# Editing a minibinder against the ImmA peptidase

The target was ImmA, a Zn-dependent M78 family peptidase from Lactococcus lactis: MDYKEILKETGIEFLWLPIEFDKKGIFIPKGPEFPNGAISVRINVPEECVEYVALHEIGHLVSGKALTLVNERLKHLEHCRNEAEANRFLLRNIAPEFVEANDFNTVWASPEKLCTYLGIRNTFENLKIAQEEIDYAIWDAT

The starting binder was a helical miniprotein of 77 residues: SSEREELVRRVARELLEAARESDDLEEFYRRAREIAARYGVSTDILIESFNEAGKLGNEDEMIMIGAFIVLAIIRRR

The two are predicted to dock like this:
Amino acid sequence: MDYKEILKETGIEFLWLPIEFDKKGIFIPKGPEFPNGAISVRINVPEECVEYVALHEIGHLVSGKALTLVNERLKHLEHCRNEAEANRFLLRNIAPEFVEANDFNTVWASPEKLCTYLGIRNTFENLKIAQEEIDYAIWDAT
Amino acid sequence: SSEREELVRRVARELLEAARESDDLEEFYRRAREIAARYGVSTDILIESFNEAGKLGNEDEMIMIGAFIVLAIIRRR
Repeated sequence: MDYKEILKETGIEFLWLPIEFDKKGIFIPKGPEFPNGAISVRINVPEECVEYVALHEIGHLVSGKALTLVNERLKHLEHCRNEAEANRFLLRNIAPEFVEANDFNTVWASPEKLCTYLGIRNTFENLKIAQEEIDYAIWDAT
Repeated sequence: SSEREELVRRVARELLEAARESDDLEEFYRRAREIAARYGVSTDILIESFNEAGKLGNEDEMIMIGAFIVLAIIRRR
């Protein structure tokens, strides 16, 4: 699904960030200014990369994880899960296109290749998620 | 200048402290608005303070600070 269609369906607002920000994307949780939340992408992100940055930020919003105050250990665990869920959302939306581009070949459509292509760190957790989404996309297409 | 750099670092540190001490996002926004008002900071200083905070903050803290600063910029349009 195109990220623009996701924004339209969810009511999530899209904003451009000035180039002075160190980060390529920032999301804004639901609140009075943005009832469905907002995402932002830095204006100097290459056109071909905007979708990937946007999907990552959308993933934070659709996962439903709000920042809550807990002790430092629990906040750390919630943080790690929040990033994994954002990566899963990104991978879920790109995996169908990725496997199609690799002729549904399980050797060529590898999780390492997908994560590297998207700029996702090749950690054990991320590779596991990527493999799950690749398998799902292949199964779903057949 | 060194005066500007010191202000950026101070605002960044106070924003990080507020993120660490706040019970929820709305409390953080309230504290962050007080910090911004106390120093009378421009949009440019707010963005620099976000970048400076990123050197020390974890991702949860930076999510809160980032959201605040984007909202602050929008409101100054």

The site centred on target strands bearing the hydrophobic L15, L17, I26, F27 and I28. Target loops added F21, flanked by the acidic E20 and D22, and a stretch from P29 to F34, while target helices supplied L67, H79 and E83. The binder met this surface mainly with helices 3 and 4. All structures and binding outcomes here were computed predictions, not measurements.

Each candidate was made from, and compared with, the parent sequence, meaning the best design up to that point. All edits were in the binder.

## 1. N51->W

With N51->W, predicted affinity fell sharply. On helix 3, the asparagine had hydrogen-bonded to the backbone of target E20 and D22 and rested against target F21 and D22. The edited binder could not be placed reliably. Tryptophan probably could neither reproduce the amide's bonds nor fit so close to the loop.

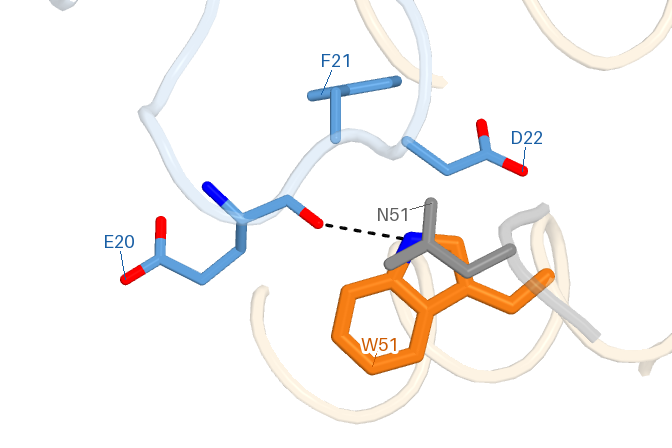
N51->W beside target E20, F21 and D22, with the old side chain in gray, the new one in orange and target residues in blue. These views use one predicted model apiece and draw its polar contacts as dashes; the text goes by what most predictions agree on, which may be fewer bonds.

## 2. L71->I

L71->I improved the modelled interface and was carried forward. On helix 4, leucine had touched target I28, E33 and F34, whereas isoleucine kept only E33. Binder V70 gained target L17, and binder I74 lost target F34. Branching nearer the backbone may have let the helix settle differently against the strands.

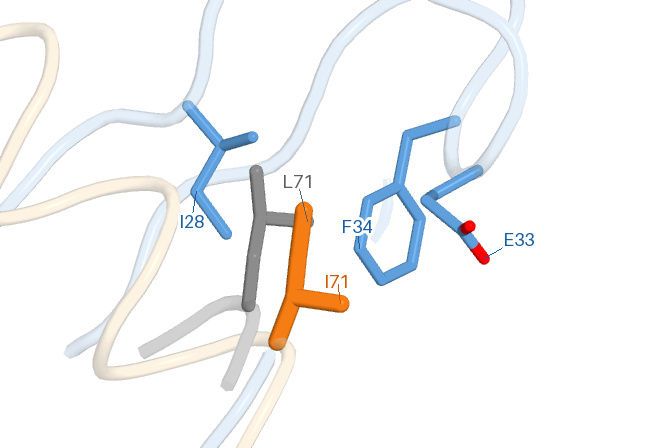
L71->I with target I28, E33 and F34.

## 3. I47->V/R75->K

Predicted affinity was lower for I47->V/R75->K. The shorter valine on helix 3 kept target E20 and F21 but no longer reached target P18. Lysine, near the end of helix 4, preserved the salt bridge to target E33. Lost packing is a plausible cause, although neither edit was tested alone.

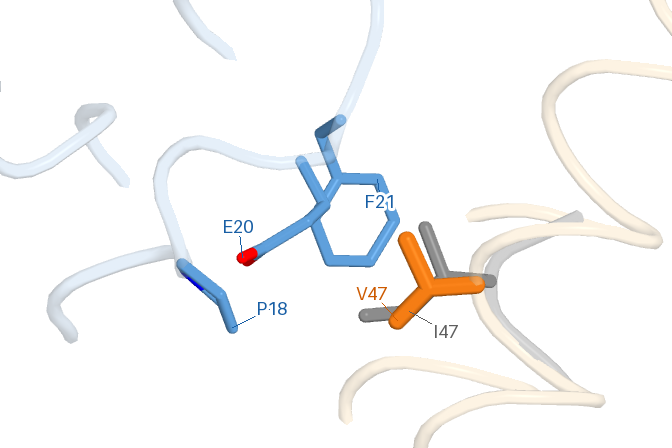
I47->V with target P18, E20 and F21.

## 4. D60->M/G66->V

The modelled interface deteriorated greatly with D60->M/G66->V, both on helix 4. In the parent sequence, D60 only grazed target residues 66 to 69, and G66 hardly met target I26. Methionine reached target K75, and valine lay against target F21 and I26. However, binder F50, N51 and M64 lost their packing on target I26, F21 and L67, respectively, suggesting that added bulk displaced useful contacts.

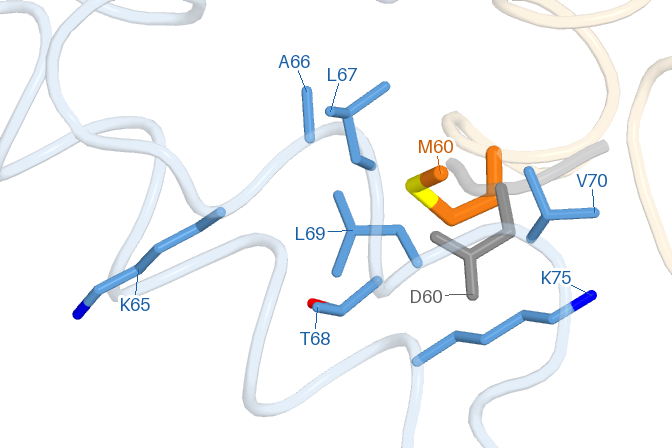
D60->M with target K65 through V70 and K75.

## 5. V70->H

V70->H was predicted to weaken binding. Valine on helix 4 had sat against target L17, I26 and I28. Histidine traded target I28 for L15 and hydrogen-bonded to target S40 and the backbone of target W16, while binder F50 lost target I26. In these surroundings, the new bonds apparently did not repay the cost of fitting a larger, polar ring.

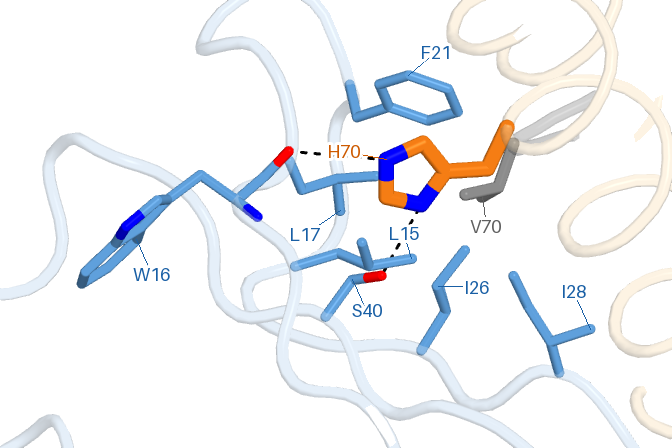
V70->H among target L15, W16, L17, I26, I28 and S40.

## 6. A19->Y

Predicted affinity fell with A19->Y. The alanine on helix 1 had no lasting contact, and tyrosine reached target L69. Binder I74 regained target F34, but binder L25 lost target P29 and binder V70 lost target L17. The peripheral contact may have come at the expense of more central packing.

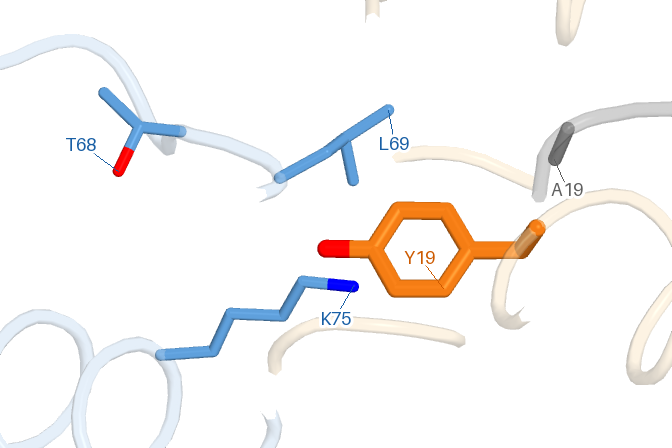
A19->Y near target T68, L69 and K75.

## 7. A67->R/I71->V

For A67->R/I71->V, predicted affinity was far lower. On helix 4, A67 had faced target I28 and I71 had touched target E33, but this candidate had no dependable bound arrangement. A long, charged arginine seems poorly suited to a close hydrophobic contact, though the valine may also have contributed.

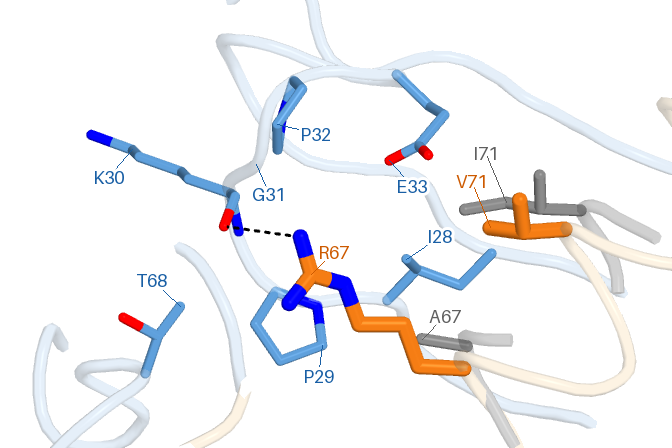
A67->R/I71->V with target I28 through E33 and T68.

## 8. I47->N

I47->N made the modelled interface deteriorate. Of isoleucine's target partners, P18, E20 and F21, asparagine retained only F21, and the binder shifted. Binder Y29 picked up target P32 and E33, but binder F50 left target F21 and I26, and binder N51 lost its bond to target E20. A hydrophobic residue at 47 probably helped hold helix 3 in place.

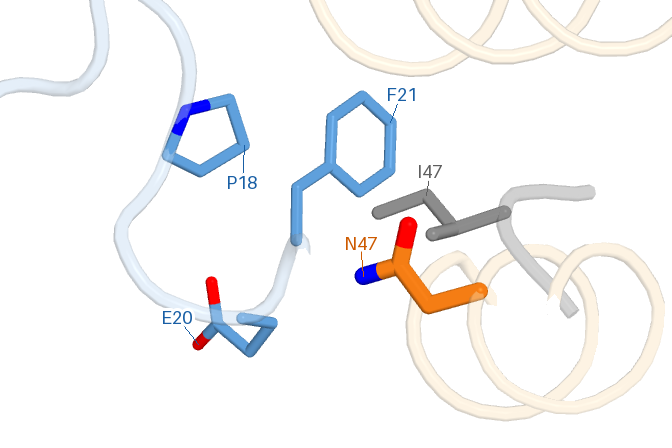
I47->N beside target P18, E20 and F21.

## 9. N58->W/D60->T

N58->W/D60->T left predicted affinity about the same, and the parent sequence stayed. Both original residues had only brushed the target. Tryptophan, in the loop before helix 4, lay against target K75 and H76, threonine met target L69, and binder E59 gained target N82. These extra contacts brought no clear benefit.

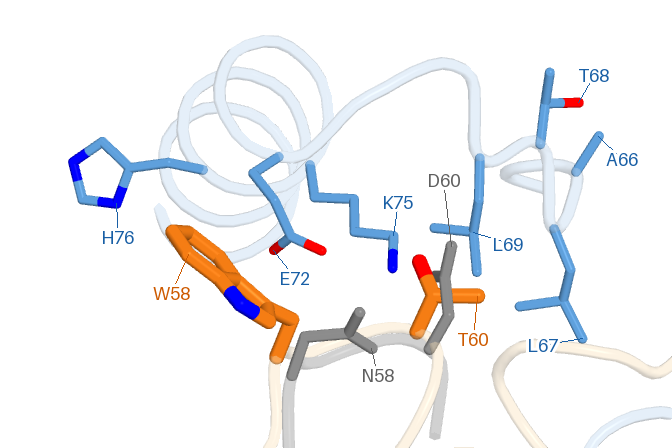
N58->W/D60->T with target L69, E72, K75 and H76.

## 10. I47->W/E59->Y

I47->W/E59->Y was predicted to weaken binding severely. I47 had fitted against target P18, E20 and F21, while E59 on helix 4 had hydrogen-bonded to target H79, close to the like charge of target E83. No trustworthy complex emerged. Crowding by either large ring, or loss of that bond, could have outweighed any relief of repulsion.

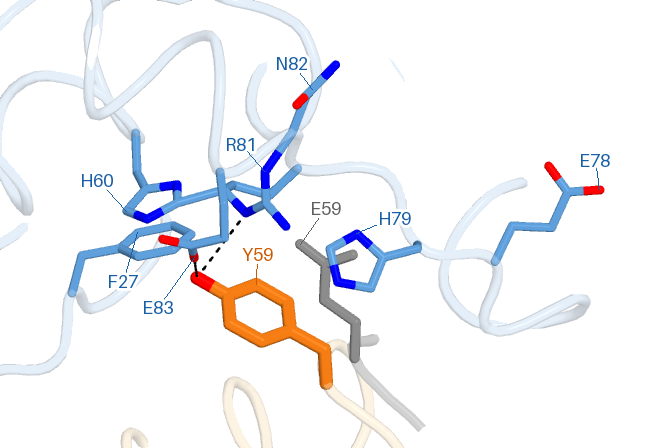
E59->Y near target H79, N82 and E83.

## 11. I63->M/V70->F

With I63->M/V70->F, both on helix 4, predicted affinity was lower. Methionine kept isoleucine's contacts with target F27, P29 and L67, and phenylalanine added target L15, P18 and S40 to those of valine. Meanwhile, binder I47 lost target P18, binder F50 lost target I26, and binder E59 lost its bond to target H79. The ring may have competed with its neighbours for the same surface.

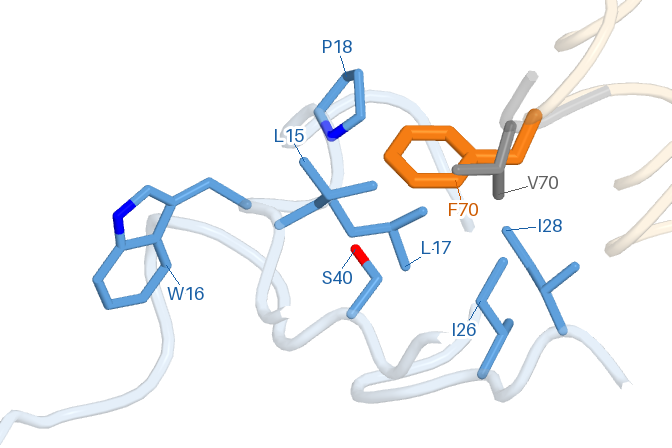
V70->F among target L15, L17, P18, I26, I28 and S40.

## 12. F50->Y/I63->T

Predicted affinity rose with F50->Y/I63->T, and this candidate became the parent sequence. Tyrosine on helix 3 still touched target F21, K23 and I26, and threonine still touched target F27, P29 and L67. Each edit introduced a hydroxyl, which might suit a partly exposed position, but the unchanged contacts do not explain the gain.

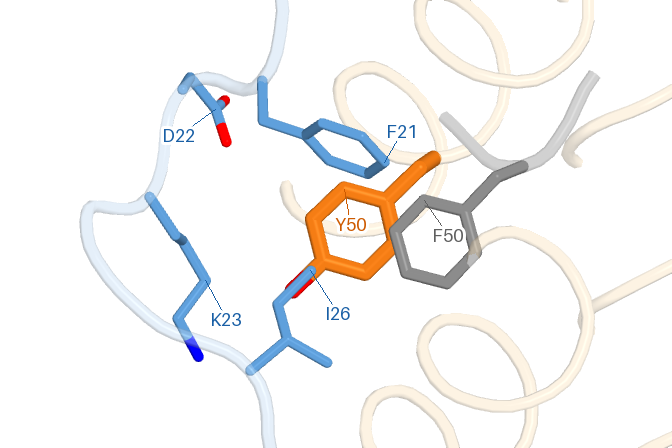
F50->Y with target F21, D22, K23 and I26.

## 13. I69->A/V70->H

The modelled interface improved with I69->A/V70->H, and both edits were kept. Alanine on helix 4 maintained contact with target F21. Histidine gave up valine's contacts with target I26 and I28, lay against target L15 and L17, and bonded to target S40 and the W16 backbone. Binder I71 gained target I28, while binder Y50 lost target I26.

The same histidine bonds had formed in candidate 5, where predicted affinity fell, so context mattered. A smaller neighbour may have let the ring settle, although Y50 and T63 were also present by now.

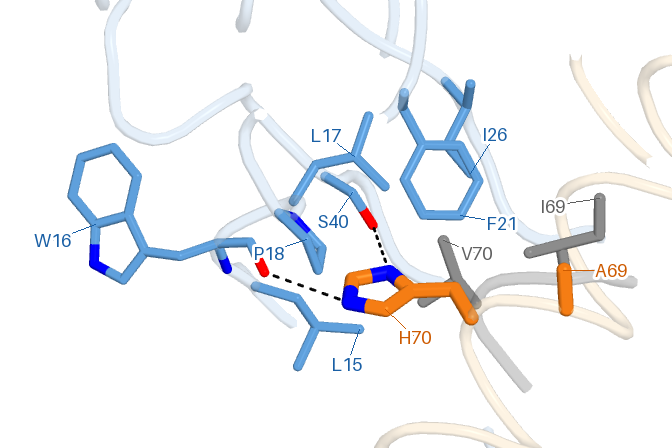
I69->A/V70->H with target L15, W16, L17, F21 and S40.

## 14. D60->N/E61->R

Predicted affinity fell steeply with D60->N/E61->R. In this parent sequence, D60 formed a salt bridge with target K65, and its helix 4 neighbour E61 had no persistent contact. The candidate's placement was uncertain. Removing two negative charges and adding a positive one near a target lysine was a likely problem.

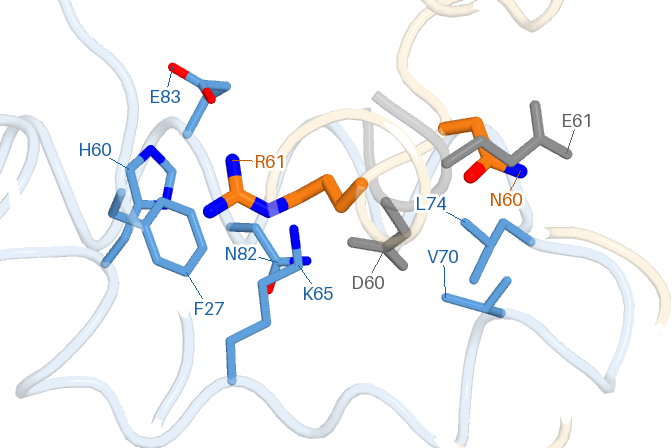
D60->N/E61->R laid onto the parent sequence's pose, with target K65, N82 and E83.

## 15. I73->L

I73->L was predicted to weaken binding. Isoleucine, late in helix 4, had rested on target F21, whereas leucine met target P18 instead. Binder E59 also lost its packing against target E83. Since the two side chains are the same size, the result points to shape, perhaps through contact with target F21.

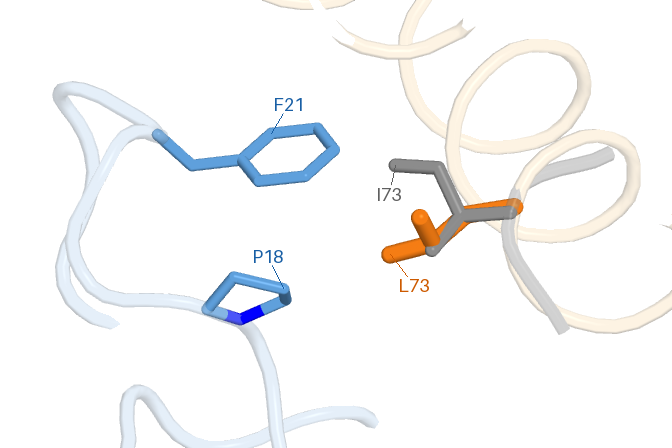
I73->L beside target P18 and F21.

## 16. H70->V/I71->L

Restoring two starting residues with H70->V/I71->L gave lower predicted affinity. Valine returned to target I26 and I28, without histidine's bonds to target W16 and S40. Leucine exchanged target I28 for F34. Either reversal could have been costly, and candidate 2 had already favored isoleucine at 71.

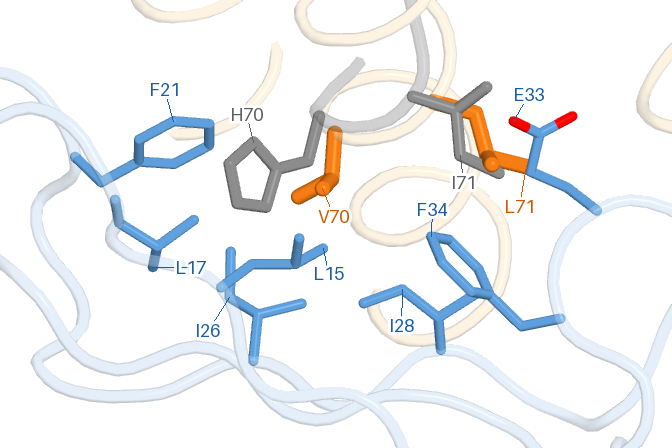
H70->V/I71->L with target L15, L17, I26, I28, E33 and F34.

## 17. A67->M/A69->I

With A67->M/A69->I, the modelled interface deteriorated badly. The alanines had touched target I28 and F21, respectively, and the enlarged pair yielded no reliable binding geometry. Methionine may have been too big for position 67. The candidate also reunited I69 with H70, the pairing seen in candidate 5.

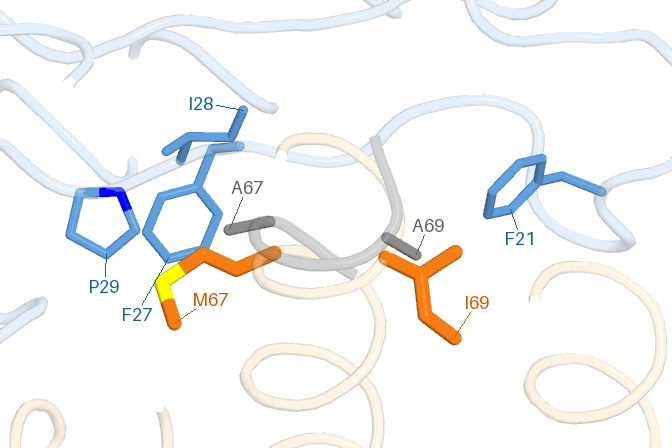
A67->M/A69->I with target F21, F27, I28 and P29.

## 18. D23->E

Predicted affinity was essentially unchanged by D23->E, which was not kept. Aspartate, in the loop after helix 1, had only skimmed target N71, and glutamate found no regular partner. Keeping the charge at such a peripheral position probably altered little.

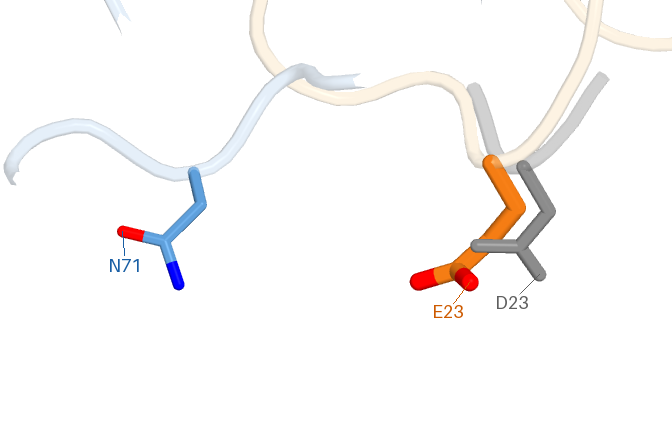
D23->E near target N71.

## The final design and what the target wants

Candidate 13 was the best design overall: SSEREELVRRVARELLEAARESDDLEEFYRRAREIAARYGVSTDILIESYNEAGKLGNEDEMTMIGAFAHIAIIRRR

It carried F50->Y/I63->T/I69->A/V70->H/L71->I, its predicted affinity was far higher than that of the start, and its interface was modelled with confidence.

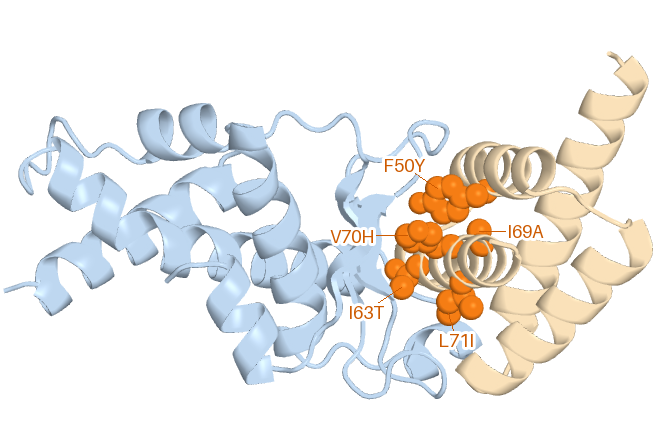
The whole final complex, with the target in pale blue, the binder in pale orange and side chains that differ from the start as orange spheres.

The predictions favored a close fit around target F21. On the binder, that meant isoleucines at 47 and 73, an aromatic ring at 50, and asparagine at 51 to bond with the target loop's backbone.

Across the target strands, they favored alanine at binder position 67 and isoleucine over leucine at 71. Binder H70, bonding to target W16 and S40, paid off when accompanied by A69, Y50 and T63. The last two arrived together, so their separate contributions are unknown. At the edges, binder D60 and R75 supplied opposite charges for target K65 and E33.

The predictions argued against tryptophan at binder position 51, asparagine at 47 and leucine at 73. Less directly, paired edits cautioned against bulk at 47, 66 or 67, phenylalanine at 70, and a shift toward positive charge at 60 and 61. Larger side chains that gained contacts while their neighbours lost them usually lowered predicted affinity, so each edit is best judged across the whole interface.